Substitutions in a nanobody against a bacterial Fe-S metabolism associated domain-containing protein

The target, possibly one domain of the full protein, had this sequence: MRKLPERLEEIIEDFNYCEGQEKLEYLLEFAESLPPLPNWLQGRQAEMDQVHECITPIFIYPEKKGDGFFFHFDIPQESPTVRGFGAVLQQAFDGATLAQLQAVPNEFYLKMGLQSVLSGQRLNGISAMLAHMKRLAADLSIQ

The starting binder was a nanobody of 113 residues: QVQLQESGGGLVQPGGSLRLSCAASGTNFRLLHMGWYRQAPGKERELVASIRPPGRTEYAESVEGRFTISRDNVKNTLYLQMNSLKPEDTAMYYCRDIFGGSWGQGTQVTVSS

The predicted pose of the binder on its target:
């Protein structure tokens, strides 16, 4: 059984191919791929989990289908690096089990080298996003 | 925004081969996640093949083993080598910057006797 989701390992490989500021360019490509909220969730931000550790208003909503989890993100267009990491998280953990989510450290962005192109404040917020996803998945697993 | 232009389509007999090209401009091509899509008449566009910046590829099951996606980062060109063509491969073929969402205008591939 793999410890990390296969998609996450692929994304890490992609970022390690990128040199210096190319990592930021690639993160912004991910930002372009972040889908809007589905129609049934639009206008329902109050039902989403806010990542209060960030000044950027980041909202996360989990879905569970079988043992797999899926996440929706509402992140402002004005915050493209946050949107990029949201897309990374969404793609990396698409259909992931609770065990797979919990196995990934909140600082996995270090494996991508993002500390070389993002501020410490931005990295703290990004780390908090995964922590919130883990809590949301754990809460849905009890229900 | 990347600008994309496909070429290399045409009429070919079953069992034949074609090589599609997609010229890209306006961005750093080597960092793009690129793909080929196709749309047959009356059907939705479907992903045929994709290639990520390090070179990892993925293929639709219907074309695996017959089609090969590749890229030339010096010429900023994406390729699709199409072998053992079948009538079912008849479609308009598009290249795409998958994350940025940009599409080319398409090139027609027709596989017919």
């Amino acid at each position: 059984m793999r410890k990390l989701p296969e998609r996450l390992e692929e994304i890490i490989e992609d970022f390690n191919y990128c040199e210096g500021q190319e990592k930021l360019e690639y993160l912004l490509e991910f930002a372009e791929s972040l889908p809007p909220l589905p129609n049934w969730l639009q206008g329902r931000q109050a039902e989403m989990d806010q990542v209060h550790e960030c000044i950027t208003p980041i909202f996360i909503y989990p879905e569970k289908k079988g043992d797999g989890f899926f996440f929706h993100f509402d992140i402002p267009q004005e915050s493209p690096t946050v949107r990029g990491f949201g897309a990374v998280l969404q793609q990396a953990f698409d259909g992931a089990t609770l065990a797979q989510l919990q196995a990934v450290p909140n600082e996995f962005y270090l494996k991508m080298g993002l500390q070389s192109v993002l501020s410490g404040q931005r990295l703290n917020g990004i780390s908090a996003m995964l922590a919130h996803m883990k809590r949301l998945a754990a809460d849905l697993s009890i229900q | 925004q990347v600008q994309l232009q496909e070429s290399g389509g045409g009429l070919v007999q079953p069992g034949g081969s074609l090589r599609l090209s997609c010229a890209a401009s306006g961005t750093n091509f080597r960092l793009l996640h690129m793909g080929w899509y196709r749309q047959a008449p009356g059907k939705e566009r479907e992903l045929v093949a994709s290639i990520r910046p390090p070179g990892r590829t993925e293929y639709a099951e219907s074309v695996e083993g017959r089609f090969t996606i590749s890229r030339d980062n010096v010429k900023n060109t994406l390729y699709l080598q199409m072998n053992s063509l079948k009538p079912e491969d008849t479609a308009m073929y598009y290249c795409r910057d998958i994350f940025g969402g940009s599409w080319g205008q398409g090139t027609q591939v027709t596989v017919s006797s």

The site was almost entirely helical. It was rich in acidic target residues (Glu6, Glu10, Glu13, Asp14, Glu22, Glu25, Glu29 and Glu32), interspersed with the aromatic rings of Tyr17, Tyr26 and Phe30. All structures and binding outcomes here were estimated by computation, and none was measured. Both chains are numbered sequentially, without an antibody numbering scheme.

In the starting model, the binder's CDR1 loop placed Arg30 against target Tyr17 and Glu22, with Leu31 beside it. CDR2 offered Arg52, Pro53, Pro54 and Arg56 to the stretch around target Asp14, and CDR3 brought Phe99 to target Tyr26 and Phe30. Each mutant was made from, and compared with, the best design so far, called the current lead.

Carrying p.Gly100Asp, the binder was predicted to attach to the target less firmly. Gly100, in CDR3, had only grazed target Glu29 and Glu32, and the mutant could not be docked reliably. A carboxylate beside two glutamates would plausibly be repelled, and the loop may also have missed the flexibility of glycine. The starting design remained the current lead.

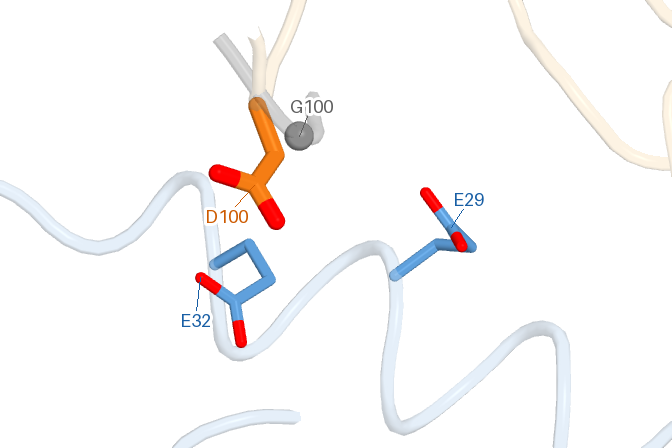
Binder p.Gly100Asp is overlaid on the earlier pose near target Glu29 and Glu32, with the old residue gray, the new one orange and target residues blue. The close-ups each come from a single predicted structure, whose polar contacts are dashed; only those that persist from model to model count as bonds in the text.

The substitution p.Phe99Trp likely disfavored complex formation. The binder's Phe99 had rested against target Tyr26, Glu29, Phe30 and Ser33, whereas tryptophan gave no dependable model of the complex. Both residues are aromatic, so the larger double ring may simply have been too bulky for the space. Phenylalanine was retained.

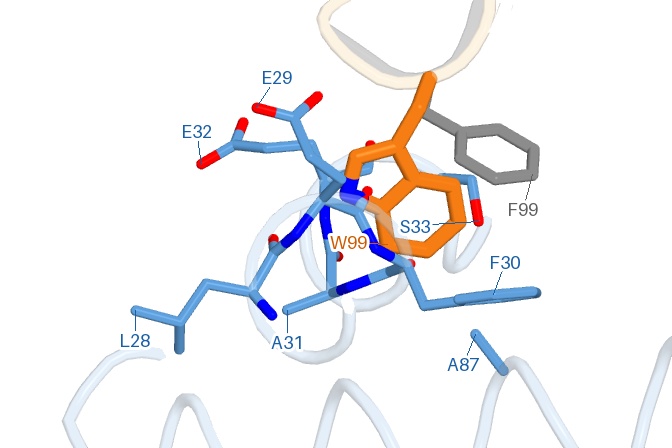
Binder p.Phe99Trp is overlaid on the earlier pose beside target Glu29, Phe30 and Ser33.

Our model estimated that p.Pro54Ser boosted binding greatly. Pro54, in CDR2, had lain against target Asp14 and Tyr17. Serine lay against Glu13 and Asp14 and hydrogen bonded to Asp14 through both backbone and side chain. Proline has no backbone NH, so replacing it probably freed a donor for this acidic partner. Elsewhere, binder Arg52 settled against target Asp14, binder Glu58 formed a salt bridge with target Arg7, and the framework residue Asn73 hydrogen bonded to target Tyr17. This mutant became the current lead.

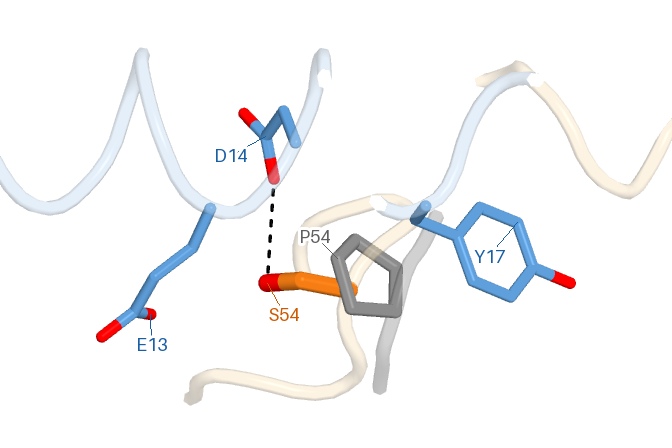
Binder p.Pro54Ser is shown with target Glu13, Asp14 and Tyr17.

With p.Leu31Gln in CDR1, the binder's predicted affinity fell sharply. Leu31 had leaned on target Glu22 and Glu25, and with glutamine the binder's placement became uncertain. Glutamate has a short hydrocarbon stem beneath its charge, and leucine presumably covered those stems better than a polar amide could. The substitution was dropped.

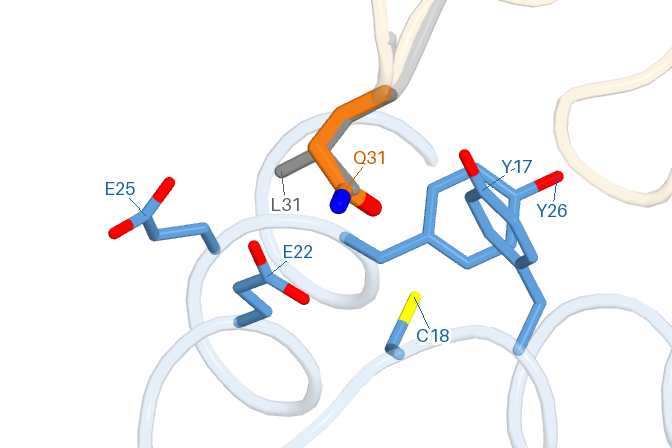
Binder p.Leu31Gln is overlaid on the earlier pose near target Glu22, Glu25 and Tyr26.

Incorporating p.His33Phe was predicted to boost affinity. Neither histidine nor phenylalanine at this CDR1 position touched the target consistently, so the contacts did not explain the gain. The more hydrophobic ring may have supported the binder's own loops, but that was conjecture. The mutant, now carrying Ser54 and Phe33, became the current lead.

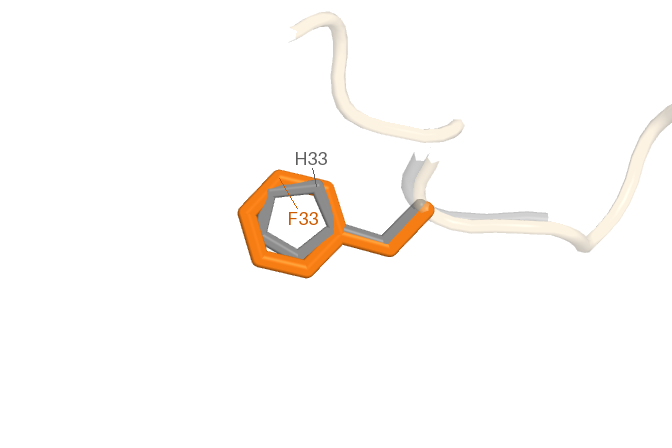
Binder p.His33Phe is shown with no target residue close enough to be drawn.

What happened with p.Asn28Glu was that computed binding went down steeply. Asn28, in CDR1, had brushed target Glu22 and Glu25, while glutamate kept no lasting contact. Binder Arg56 gained a salt bridge to target Glu10, but this did not compensate. As at position 100, the likely trouble was a negative charge brought near an acidic pair. Asparagine stayed.

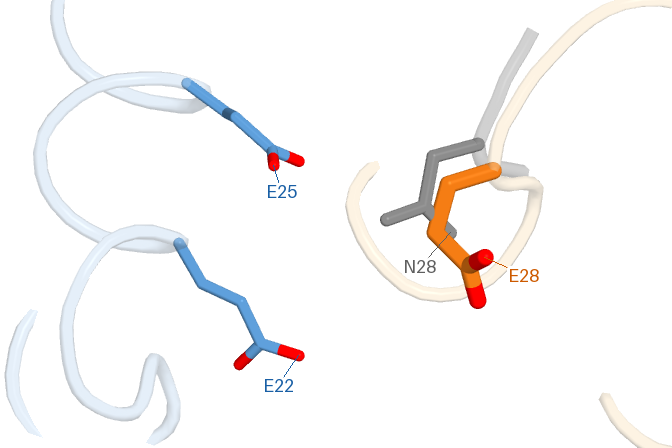
Binder p.Asn28Glu is shown with target Glu22 and Glu25.

Carrying p.Phe99Thr, the binder was expected to attach far less firmly. In the current lead, Phe99 reached target Gln91 as well as Tyr26, Glu29, Phe30 and Ser33. Threonine still touched Tyr26, Glu29 and Phe30, and it hydrogen bonded to Tyr26 and, through its backbone, to Ser33. Binder Thr27 and Leu32 picked up contacts with target Glu29, but CDR2 suffered: Pro53 left target Tyr26, and Ser54 lost both its contact with Glu13 and its backbone bond to Asp14. The smaller side chain seemed to let the binder shift at the expense of another loop, and it was not kept.

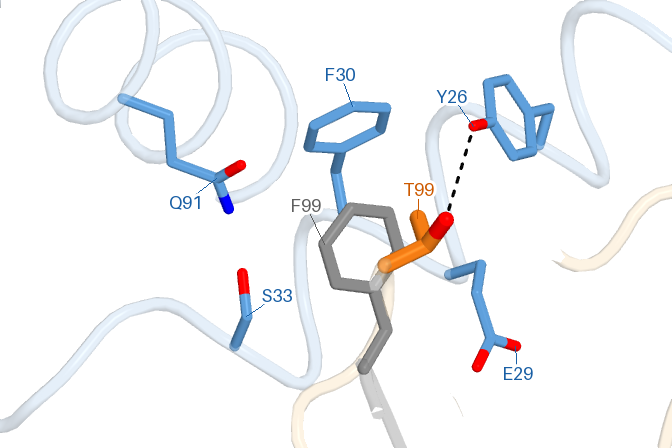
Binder p.Phe99Thr is shown with target Tyr26, Glu29, Phe30, Ser33 and Gln91.

The substitution p.Phe99Gln likely disfavored formation of the complex. Glutamine lay against target Glu29 and Phe30, hydrogen bonded to Ser33 and Gln91, and added a bond between its backbone and that of Ser33. However, the ring's contact with target Tyr26 was gone, and binder Ser54 no longer nestled against target Asp14. New hydrogen bonds apparently could not repay the loss of aromatic packing, and the current lead stood.

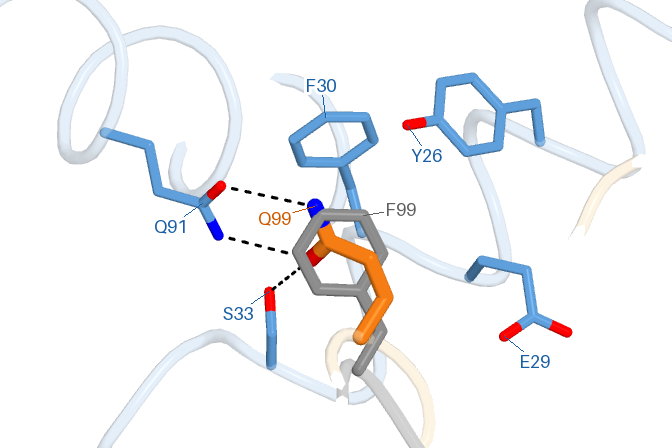
Binder p.Phe99Gln is shown with target Tyr26, Glu29, Phe30, Ser33 and Gln91.

Our model estimated that p.Arg52Ala diminished binding severely. Arg52, in CDR2, had stretched along target Glu10 and Asp14 and formed a salt bridge with Asp14. Alanine offered neither the reach nor the charge, and no reliable arrangement of the complex emerged. This mutant alone could not separate the two properties. Arginine was kept.

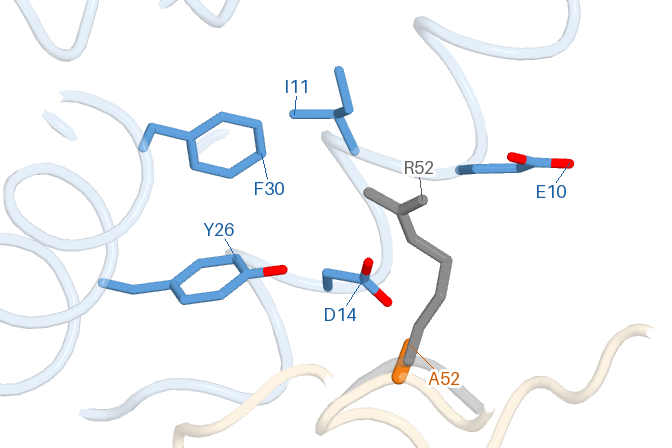
Binder p.Arg52Ala is shown with target Glu10, Asp14 and their neighbors.

When the binder was modified by p.Leu32Tyr, its modelled affinity fell a long way. Leu32, in CDR1, had made only a glancing contact with target Glu29, and tyrosine made no persistent one. Binder Ser54 also lost its packing against target Asp14, and binder Phe99 drew away from target Gln91. The larger ring may have disturbed the neighboring loops, so leucine remained.

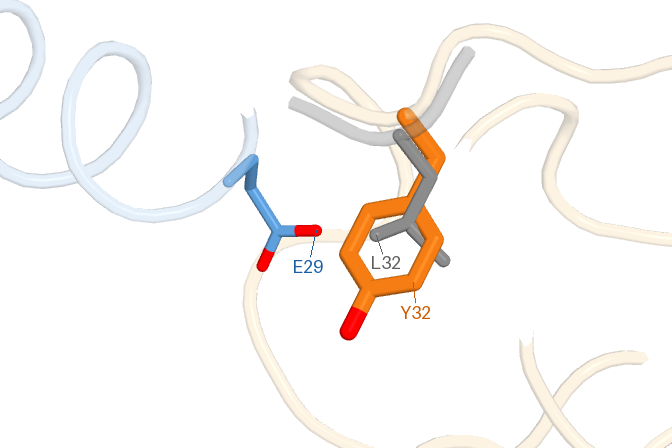
Binder p.Leu32Tyr is shown with target Glu29.

Incorporating p.Ser54Ala was expected to raise affinity. Alanine gave up serine's side-chain hydrogen bond to target Asp14, but it kept the backbone bond and the packing against Glu13 and Asp14, and it also touched Tyr17. Binder Arg56 gained salt bridges to target Glu6 and Glu10. The hydroxyl was therefore dispensable, which suggested that the earlier gain had owed more to the backbone NH. This mutant, with Phe33 and Ala54, became the current lead.

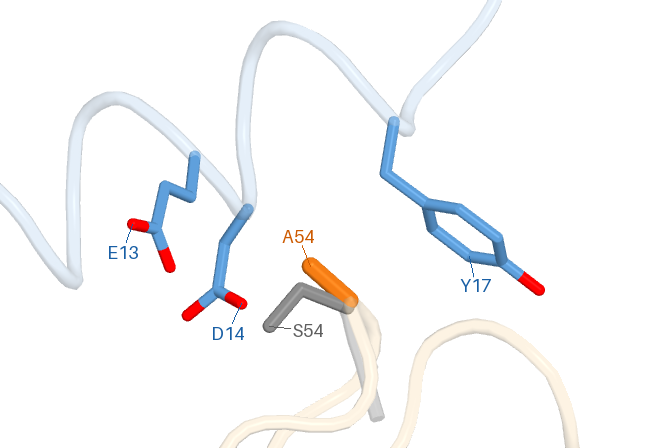
Binder p.Ser54Ala is shown with target Glu13, Asp14 and Tyr17.

With p.Phe99Pro, predicted binding went down heavily. Of the phenyl ring's packing partners only target Glu29 remained, although proline made a backbone hydrogen bond with the backbone of Ser33. Binder Ala54 lost its packing against target Asp14, and binder Asn73 its bond to target Tyr17. As with threonine and glutamine, removing the ring loosened CDR2, implying that Phe99 helped to seat the whole binder. The substitution was discarded.

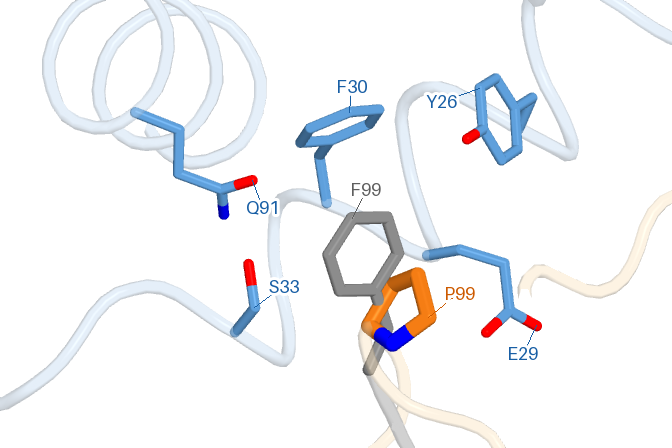
Binder p.Phe99Pro is shown with target Tyr26, Glu29, Phe30, Ser33 and Gln91.

Carrying p.Arg52Ala, this time alongside Ala54, the binder was predicted to attach much less firmly. Arg52 now packed and paired with target Asp14 alone, yet its removal again left the binding mode unresolved. The extra salt bridges that binder Arg56 made in the current lead evidently could not stand in for it, and arginine stayed.

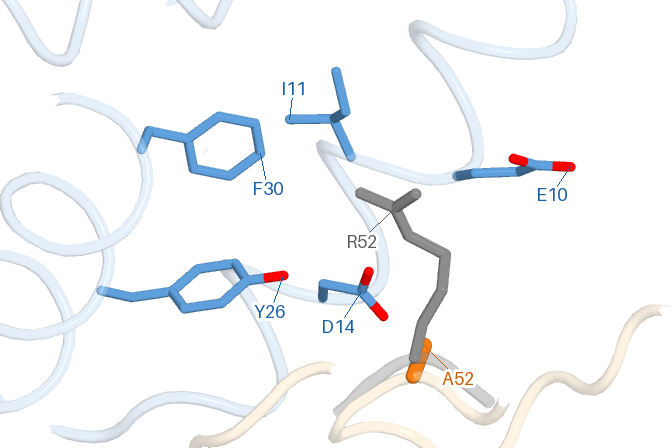
Binder p.Arg52Ala is shown near target Glu10, Ile11 and Asp14.

The substitution p.Ala54Val likely disfavored complex formation strongly. Alanine had fitted against target Glu13, Asp14 and Tyr17, whereas valine yielded no trustworthy pose. Valine still has a backbone NH, but its branched side chain probably crowded the target helix and kept that NH from Asp14. Alanine was retained.

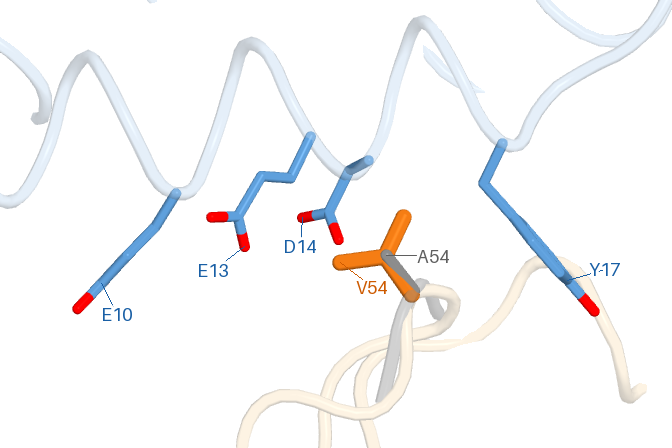
Binder p.Ala54Val is overlaid on the earlier pose near target Glu13, Asp14 and Tyr17.

Our model estimated that p.Arg52Leu diminished binding drastically. Leucine supplied more hydrocarbon than alanine but could not replace the salt bridge to target Asp14, and the complex could not be modelled with confidence. Nonpolar bulk seemed insufficient here, and the current lead was unchanged.

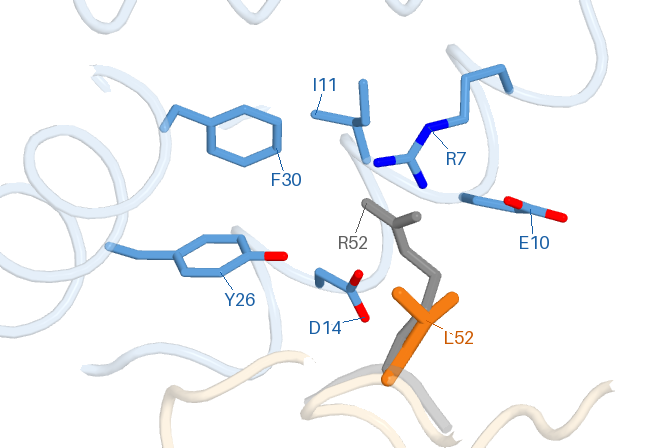
Binder p.Arg52Leu is shown with target Arg7, Glu10, Asp14 and their neighbors.

Modified by p.Arg52Thr, the binder fell far in computed affinity. Threonine can donate a hydrogen bond, but it is short and uncharged, and was presumably a poor substitute for arginine opposite target Asp14. No convincing pose was found, and the mutant was set aside.

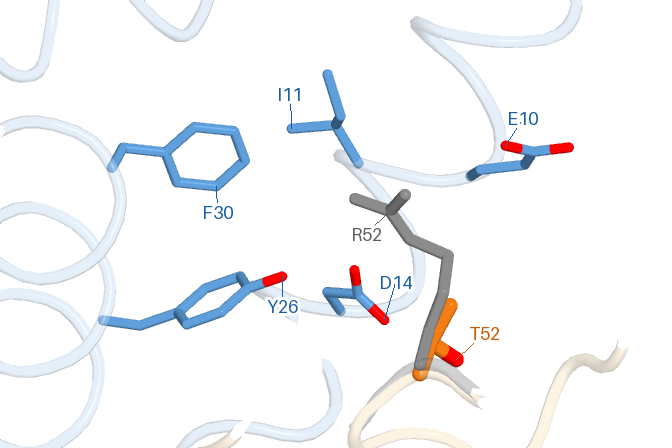
Binder p.Arg52Thr is overlaid on the earlier pose near target Glu10 and Asp14.

Incorporating p.Arg52Lys was predicted to reduce affinity greatly. Lysine kept the positive charge and still lay against target Asp14, but the salt bridge was lost. Charge alone therefore appeared inadequate. Arginine is longer, and its flat guanidinium group can meet a carboxylate with two hydrogen bonds, which may explain why no replacement tried matched it. Arg52 was kept.

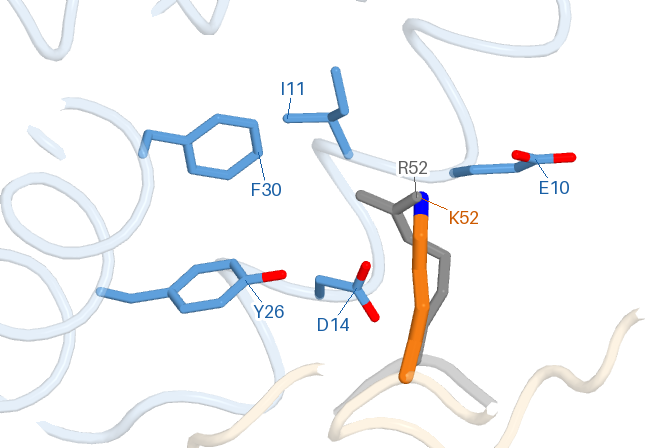
Binder p.Arg52Lys is shown with target Glu10, Asp14 and their neighbors.

The best design overall carried p.His33Phe and p.Pro54Ala, the latter reached by way of serine. It was predicted to bind far better than the starting nanobody, with a confidently modelled interface, and had this sequence: QVQLQESGGGLVQPGGSLRLSCAASGTNFRLLFMGWYRQAPGKERELVASIRPAGRTEYAESVEGRFTISRDNVKNTLYLQMNSLKPEDTAMYYCRDIFGGSWGQGTQVTVSS

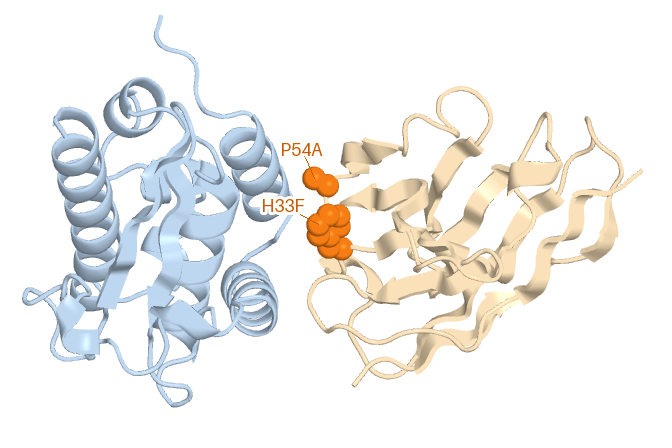
The final complex is shown with the target pale blue, the binder pale orange and the side chains that differ from the start as orange spheres.

Taken together, the predictions favored a binder that gripped target Asp14 with an arginine at position 52 and a backbone NH at position 54, where a small side chain was preferred and alanine did best. They favored phenylalanine at 99 against target Tyr26 and Phe30, leucine at 31 against target Glu22 and Glu25, and, for reasons the contacts left open, phenylalanine at 33. Binder Arg30, Pro53, Arg56, Glu58 and Asn73 completed the modelled interface but were never varied. The predictions weighed against acidic residues at binder positions 28 and 100, extra bulk at 32, proline or valine at 54, a polar amide at 31, and every replacement tried for Arg52 or Phe99, even those as conservative as lysine and tryptophan.